The target is KdsD, an archaeal arabinose 5-phosphate isomerase, represented here by a sequence that may cover only one of its domains. The site addressed by the binder, a nanobody of 115 residues, combines a helical face, short stretches of strand and several loops, and it mixes charged side chains with exposed hydrophobic ones. All structures below are modelled, so every effect on binding is a prediction rather than a measurement.

Target sequence: MKVTDIMTKGVYTVEEGTSLAEVLKIMARHQISGLGVVDEFGDIQGVVSDSDIIDAFTTGKDLKNLSVKDIMMPFSIVTYPDEEISEAIRKMAENMIHRIFVVKEKKAEPRTLSKDIVLYPVGIISSSDIVRAVGEGIIE

Starting nanobody: QVQLVESGGALVQPGGSLRLSCAASGFNVRWYLMRWYRQAPGKEREWVAGMRSGGSYTSYEDSVKGRFTISRDDARNTVYLQMNSLKPEDTAVYYCNVKIGPKYWGQGTQVTVSS

Predicted complex (target, then binder):
Amino acid sequence: MKVTDIMTKGVYTVEEGTSLAEVLKIMARHQISGLGVVDEFGDIQGVVSDSDIIDAFTTGKDLKNLSVKDIMMPFSIVTYPDEEISEAIRKMAENMIHRIFVVKEKKAEPRTLSKDIVLYPVGIISSSDIVRAVGEGIIE
Amino acid sequence: QVQLVESGGALVQPGGSLRLSCAASGFNVRWYLMRWYRQAPGKEREWVAGMRSGGSYTSYEDSVKGRFTISRDDARNTVYLQMNSLKPEDTAVYYCNVKIGPKYWGQGTQVTVSS
């Protein structure tokens, strides 16, 4: 059983420099509680959740002076579509995380600007996805 | 305080072997993608090898596949690059890398393959 077999396909992303105000509009428009944060090459830099945004409101700072980079969790414990789901579960349990981004390793584009390998987000697995899959008999 | 310290670079003859080490601190190497890069004089830094978090999945640049092996010692929080059948074109500064959101780099270790 591979990660790709149960993951939620697709992730909304924004670039690091995106204003917090714009992030709020995106989250409201699409009714989502979290976004991936990427650089100009699509390489994952972190995540921002509705909790991170609530925390930002408590600072009293002007939202137009904050970017997503200022409030995101700069976090890259990830899984891969071809990884065994048991390994993804282990990563989540050992690191006490309830969501894990699924990434592909891709060469940066354009290669003239970077010869790096980037971690491009393609999906997400939540604890709820795993519980549901076990309850449906898909995973054991 | 993420830190990476590479060591083990040396001057070796063609066909020789060398083992590089990357001692890590401030994070657990087991849970992050650990990579080796190299930079030859006048060239851009290029990816050489990678080891995915948690498991034992490894990947290599075509030119080093079958000759280089990345490995990890979780107890020592250290990543290794075993380099066999070394060629003059392997001459470079070798860098260890981890991505924890941002990318962190060591200072590099010089490998020179010359007769």
């Amino acid at each position: 059983m591979k990660v790709t077999d149960i993951m939620t396909k697709g992730v909304y992303t924004v670039e690091e420099g995106t204003s917090l105000a714009e992030v709020l509009k995106i989250m409201a428009r699409h009714q989502i509680s979290g976004l991936g944060v990427v650089d100009e090459f699509g390489d994952i830099q972190g995540v921002v959740s509705d909790s991170d945004i609530i925390d930002a409101f408590t600072t009293g700072k002007d939202l137009k002076n904050l970017s997503v980079k200022d409030i995101m969790m700069p976090f890259s414990i990830v899984t891969y579509p071809d990884e065994e789901i048991s390994e993804a579960i282990r990563k989540m349990a050992e690191n006490m995380i309830h969501r894990i981004f699924v990434v592909k390793e891709k060469k940066a584009e354009p290669r003239t600007l970077s010869k790096d390998i980037v971690l491009y987000p393609v999906g997400i697995i939540s604890s709820s996805d795993i519980v549901r899959a076990v309850g449906e008999g898909i995973i054991e | 305080q993420v830190q990476l310290v590479e060591s083990g670079g040396a001057l070796v003859q063609p066909g020789g072997s060398l083992r590089l080490s990357c001692a890590a601190s401030g994070f657990n190497v087991r849970w992050y993608l650990m990579r080796w890069y190299r930079q030859a004089p006048g060239k851009e830094r290029e990816w050489v090898a990678g080891m995915r978090s948690g498991g034992s999945y490894t990947s290599y640049e075509d030119s080093v596949k079958g000759r280089f092996t990345i490995s990890r010692d979780d107890a020592r929080n250290t990543v290794y690059l075993q380099m066999n059948s070394l060629k003059p074109e392997d001459t470079a500064v070798y860098y260890c890398n981890v991505k924890i959101g941002p990318k962190y780099w060591g200072q590099g270790t010089q490998v020179t393959v010359s007769s």

Residues are numbered sequentially along each chain, not by an antibody scheme.

The first trial combines W31R in CDR1 with K99Q and I100L in CDR3. Binder W31 lies against target I77, K91, E94 and N95. K99 forms a salt bridge with target D43, rests on I44 and L119 and hydrogen bonds to I44 and S76, while the I100 backbone also bonds to S76. Benchmarked against the starting design, the variant ranks higher for predicted binding and becomes the working design. R31 hydrogen bonds to target N95, Q99 bonds to D43 and the I44 backbone while still touching L119, and L100 meets F75 and pairs backbones with S76. Binder R30 gains a salt bridge with target E94, and binder G101 and P102 engage target P74 and Q45, respectively. A better seated CDR3 may contribute, but no single mutation can be credited.

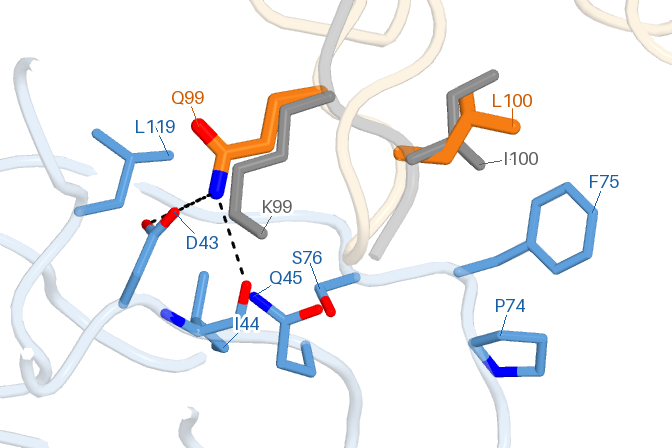
K99Q and I100L near target D43, I44, F75, S76 and L119, with old side chains in gray, new ones in orange and target residues in blue. Throughout, dashed lines are the polar contacts of just the one model drawn; only those that persist from model to model count as bonds in the text.

The second trial introduces S53N in CDR2, where the serine hydrogen bonds to target K91. The modelled interaction strengthens, and the mutation is carried forward. N53 bonds to target Y80 and the V78 backbone and holds K91 through its own backbone, although binder G101 loses its bond to target P74. The longer amide, both donor and acceptor, probably reaches partners that serine cannot.

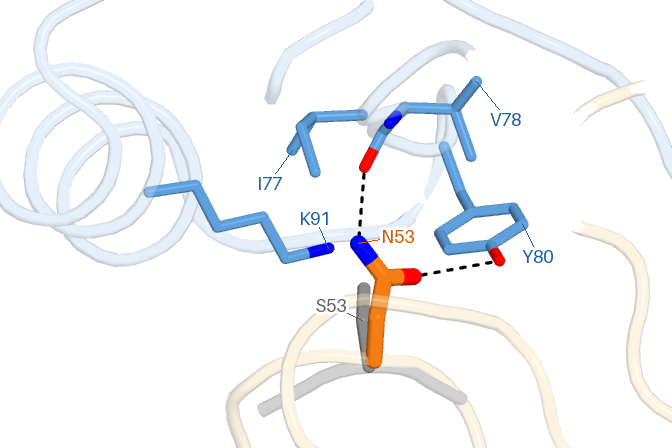
S53N with target I77, V78, Y80 and K91.

The third trial makes S56T at a CDR2 position with no stable target contact. The variant is predicted to show near parity in affinity with the working design, and serine stays. Threonine likewise finds no partner, which presumably leaves its extra methyl group with little effect, although binder R35 picks up a bond to the target I117 backbone.

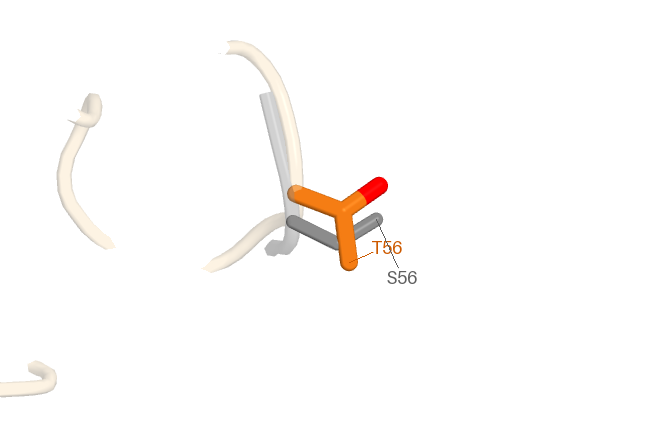
S56T, with no target residue close enough to be drawn.

In the fourth trial, R52L replaces a CDR2 arginine that lies on target Y80 and forms salt bridges with D82 and E105. Binding is expected to decrease sharply, and the mutation is dropped. The variant cannot be placed reliably on the target, so its contacts are unknown. Leucine is shorter and uncharged, and the likely cost is an acidic patch left without a counter-charge.

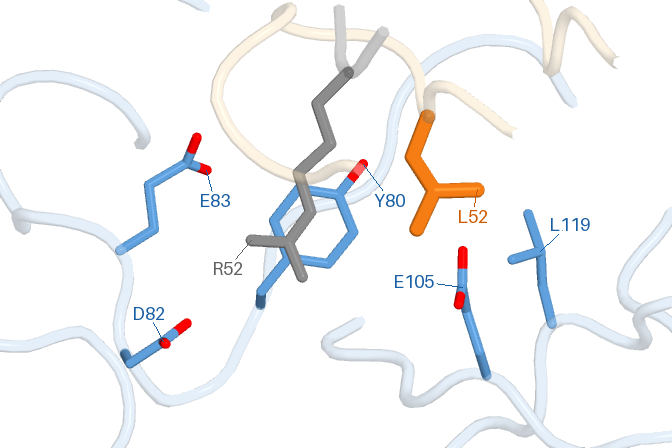
R52L with target Y80, D82, E83, E105 and L119.

The fifth trial joins N53F, G54L and G101L. Binder N53 bonds to target V78, Y80 and K91, G54 grazes E87 and K91, and G101 lies lightly along target residues 44–46 and 74–76. Against the working design, the variant ranks far lower for predicted binding and is discarded. No dependable model of the complex emerges. Lost amide bonds or crowding at either glycine could be responsible, and this trial cannot separate them.

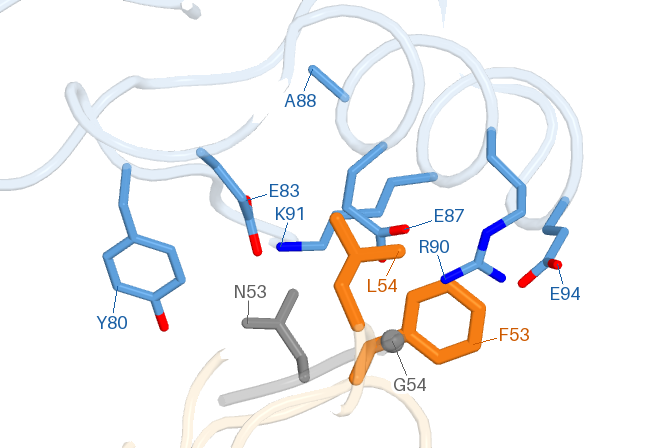
N53F and G54L laid onto the earlier design's pose, near target Y80, E87, R90 and K91.

The sixth trial tests Y32F in CDR1, whose tyrosine rests on target F75 and I77. The computed interaction persists essentially unaltered, and tyrosine is retained. Phenylalanine touches the same residues, though binder P102 slips off target P74. The ring appears to do the work here, with little help from the hydroxyl.

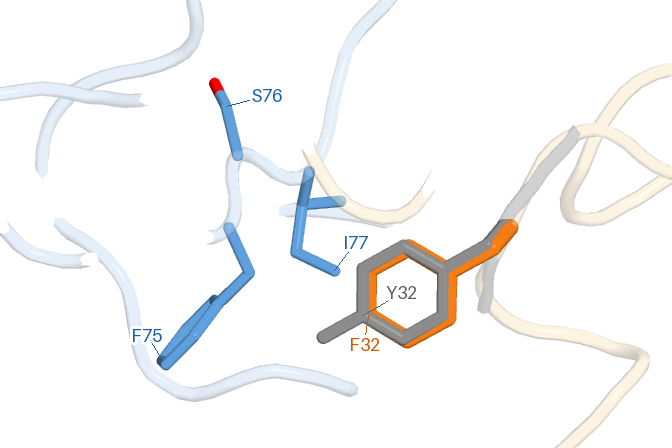
Y32F with target F75, S76 and I77.

The seventh trial, Q99V, alters the glutamine that bonds to target D43 and the I44 backbone and leans on L119. A large loss in affinity is predicted, so glutamine stays. Valine only brushes L119; binder N53 also loses target Y80 and P102 loses Q45, while R35 gains a bond to the I117 backbone. A short, branched hydrocarbon can supply neither the reach nor the polar tip that this position seems to need.

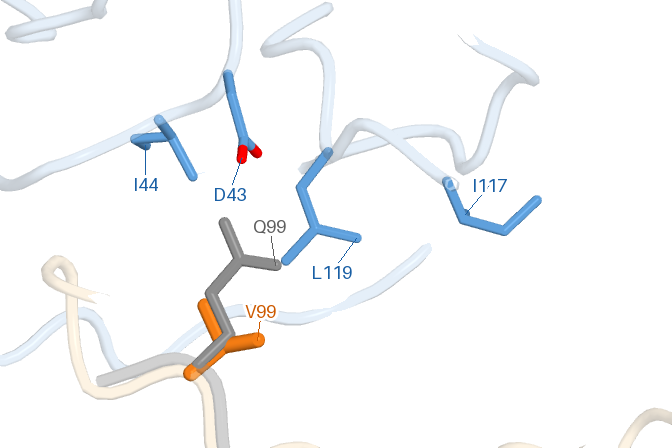
Q99V with target D43, I44, I117 and L119.

In the eighth trial, G55Q adds a side chain to a CDR2 glycine whose backbone bonds to target E87. Binding is expected to fall steeply, and the variant is set aside. Its placement on the target is too uncertain to read. Glycine may permit a turn that other residues strain, or there may be no room beside the target helix.

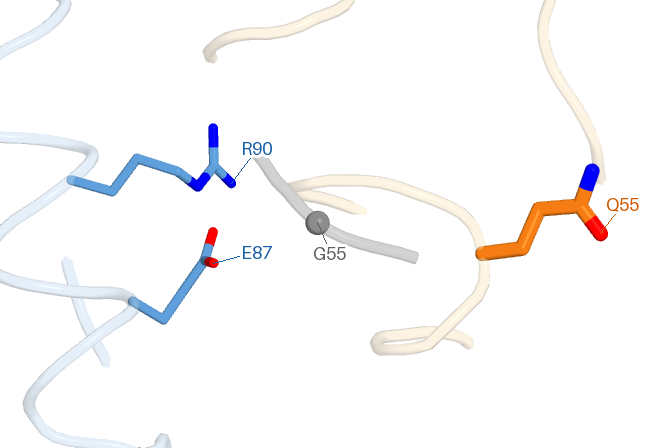
G55Q laid onto the earlier design's pose, beside target E87 and R90.

The ninth trial makes P102V in CDR3, where proline sits against target Q45 and P74. The variant ranks far below the working design for predicted binding and is not kept. No trustworthy binding geometry is found. Since valine is similar in size and also nonpolar, the loss plausibly reflects the proline ring's role in shaping the loop.

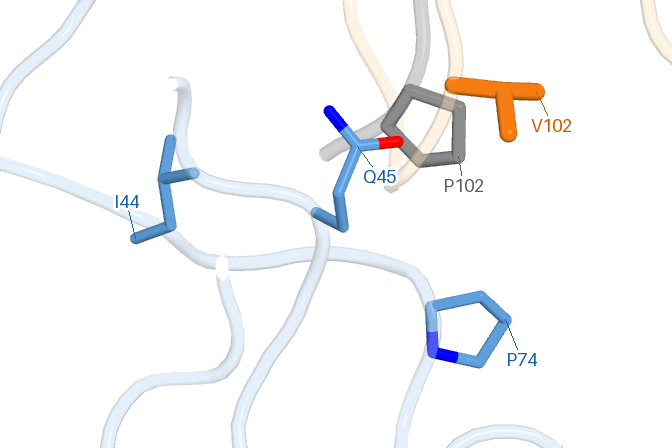
P102V laid onto the earlier design's pose, near target I44, Q45 and P74.

The tenth trial introduces G101Q, at the glycine that skims target residues 44–46 and 74–76. The modelled interaction weakens greatly, and glycine is retained. Q101 bonds to target Q45 and binder Q99 gains contact with F75, but Q99 loses the I44 backbone, L100 its pairing with S76, and P102 its contact with Q45. The new side chain seems to displace its neighbours from their anchors.

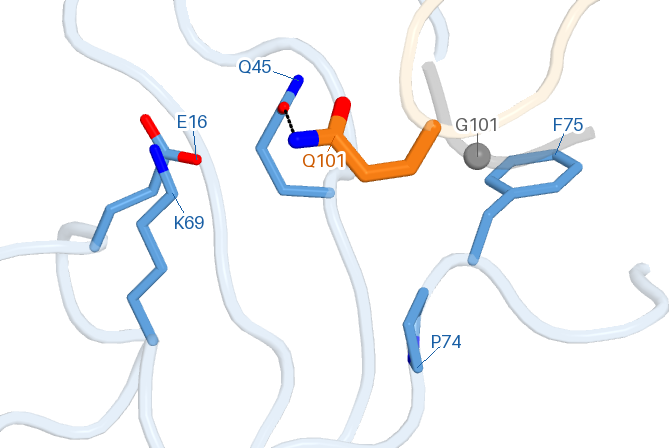
G101Q with target E16, Q45, K69, P74 and F75, the old binder laid onto the new pose.

The eleventh trial places an aromatic ring at the same lightly touching glycine, with G101Y. The variant is predicted to lose much affinity and is dropped. Y101 bonds to target E16 and lies against it, Q45, M72 and P74, and binder R35 gains the I117 backbone bond. However, binder L100 again parts from target S76, and P102 from both Q45 and P74. Added surface apparently does not repay the disturbance of the loop.

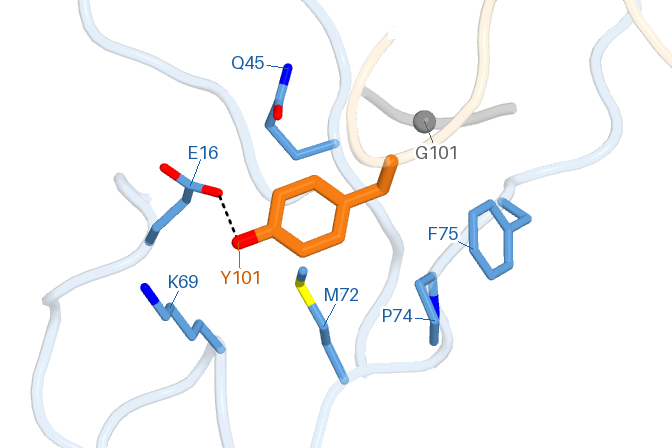
G101Y with target E16, Q45, M72, P74 and F75, the old binder laid onto the new pose.

In the twelfth trial, L33P replaces a CDR1 leucine that contacts target L119. Binding is expected to increase, and this variant becomes the working design. Proline makes only glancing contact with target Y80 and L119, so the contacts do not explain the gain. A stiffer CDR1 backbone is one possibility.

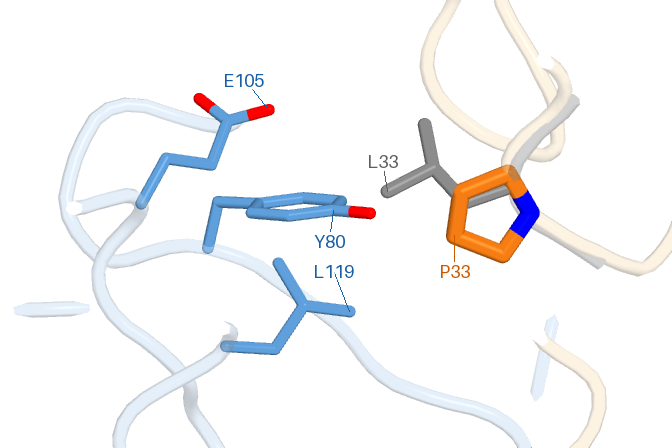
L33P with target Y80, E105 and L119.

The thirteenth trial, R35V, shortens a binder arginine that rests on target I117 and, in the starting design, formed a salt bridge with D116. The variant ranks far lower for predicted binding, and arginine stays. The complex cannot be modelled with confidence. Valine may be too short to cover I117, and it removes a positive charge near an acidic loop.

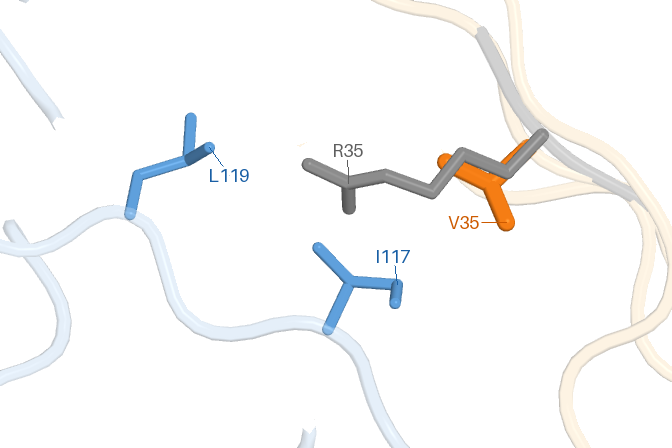
R35V laid onto the earlier design's pose, near target I117 and L119.

The fourteenth trial applies G101Y to the design now carrying P33, in which the glycine still skirts the same target segments. The computed interaction weakens, plainly though less severely than before, and the mutation is again rejected. Y101 bonds to target E16 and contacts Q45, M72, P74 and F75, and binder Q99 also reaches F75. Yet the Q99 bond to target I44 and the L100 pairing with S76 disappear, as does the contact of binder E44 with target L113. Every single mutation tried at position 101 breaks that S76 pairing, which suggests a common cause.

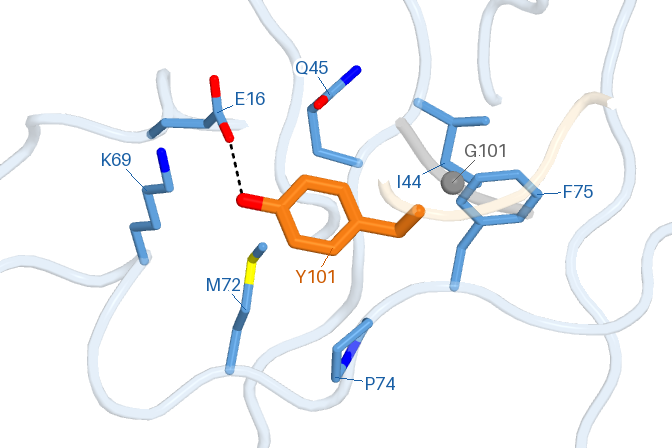
G101Y with target E16, I44, Q45, M72, P74 and F75.

The fifteenth trial, Q99N, trims a methylene group from the glutamine that engages target D43, I44 and L119. A large loss in affinity is predicted, and the working design stands. N99 keeps the I44 backbone bond but misses D43 and L119, while binder L100 loses target S76 and P102 loses Q45 and P74. New contacts from binder P33, R35 and K103 to target L119, I117 and D39, respectively, do not compensate. Together with Q99V, this suggests that length matters and an amide alone is insufficient.

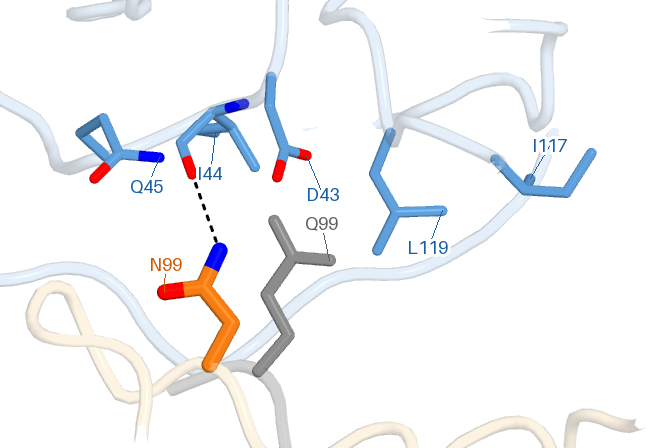
Q99N with target D43, I44, Q45, I117 and L119.

The best design overall is that of the twelfth trial, carrying W31R, L33P, S53N, K99Q and I100L. Its predicted binding is far better than that of the start, and its interface is modelled with confidence.

Final nanobody: QVQLVESGGALVQPGGSLRLSCAASGFNVRRYPMRWYRQAPGKEREWVAGMRNGGSYTSYEDSVKGRFTISRDDARNTVYLQMNSLKPEDTAVYYCNVQLGPKYWGQGTQVTVSS

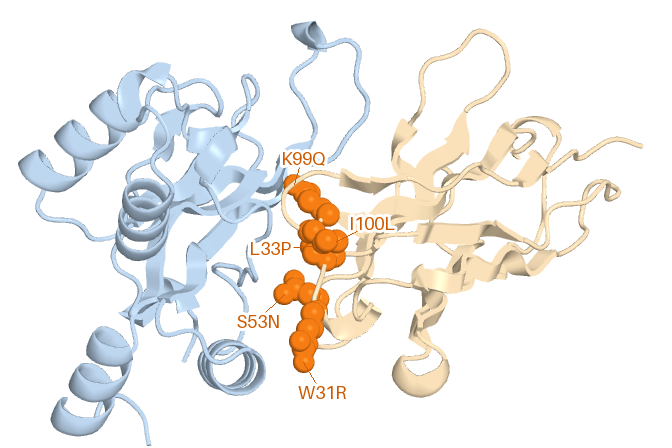
The final complex, with the target in pale blue, the binder in pale orange and side chains that differ from the start as orange spheres.

For this target, the predictions favor long basic side chains at binder position 52, facing target Y80, D82 and E105, and at 35, over I117. They favor asparagine at 53 for target V78 and Y80, glutamine at 99 to span D43, I44 and L119, and a CDR3 whose L100 backbone pairs with S76. Proline is preferred at 33 and 102, and glycine at 55 and 101, while either aromatic ring tried serves at 32 and either small hydroxyl residue at 56. Further modelled contacts, not tested individually, join binder R30 and R31 to target E94 and N95, binder K103 to D43 and D116, and the framework to K107 and residues 113–117. The changes to avoid are shortening residues 35, 52 or 99, replacing P102, and adding bulk at 55 or 101, even where the larger side chain makes contacts of its own.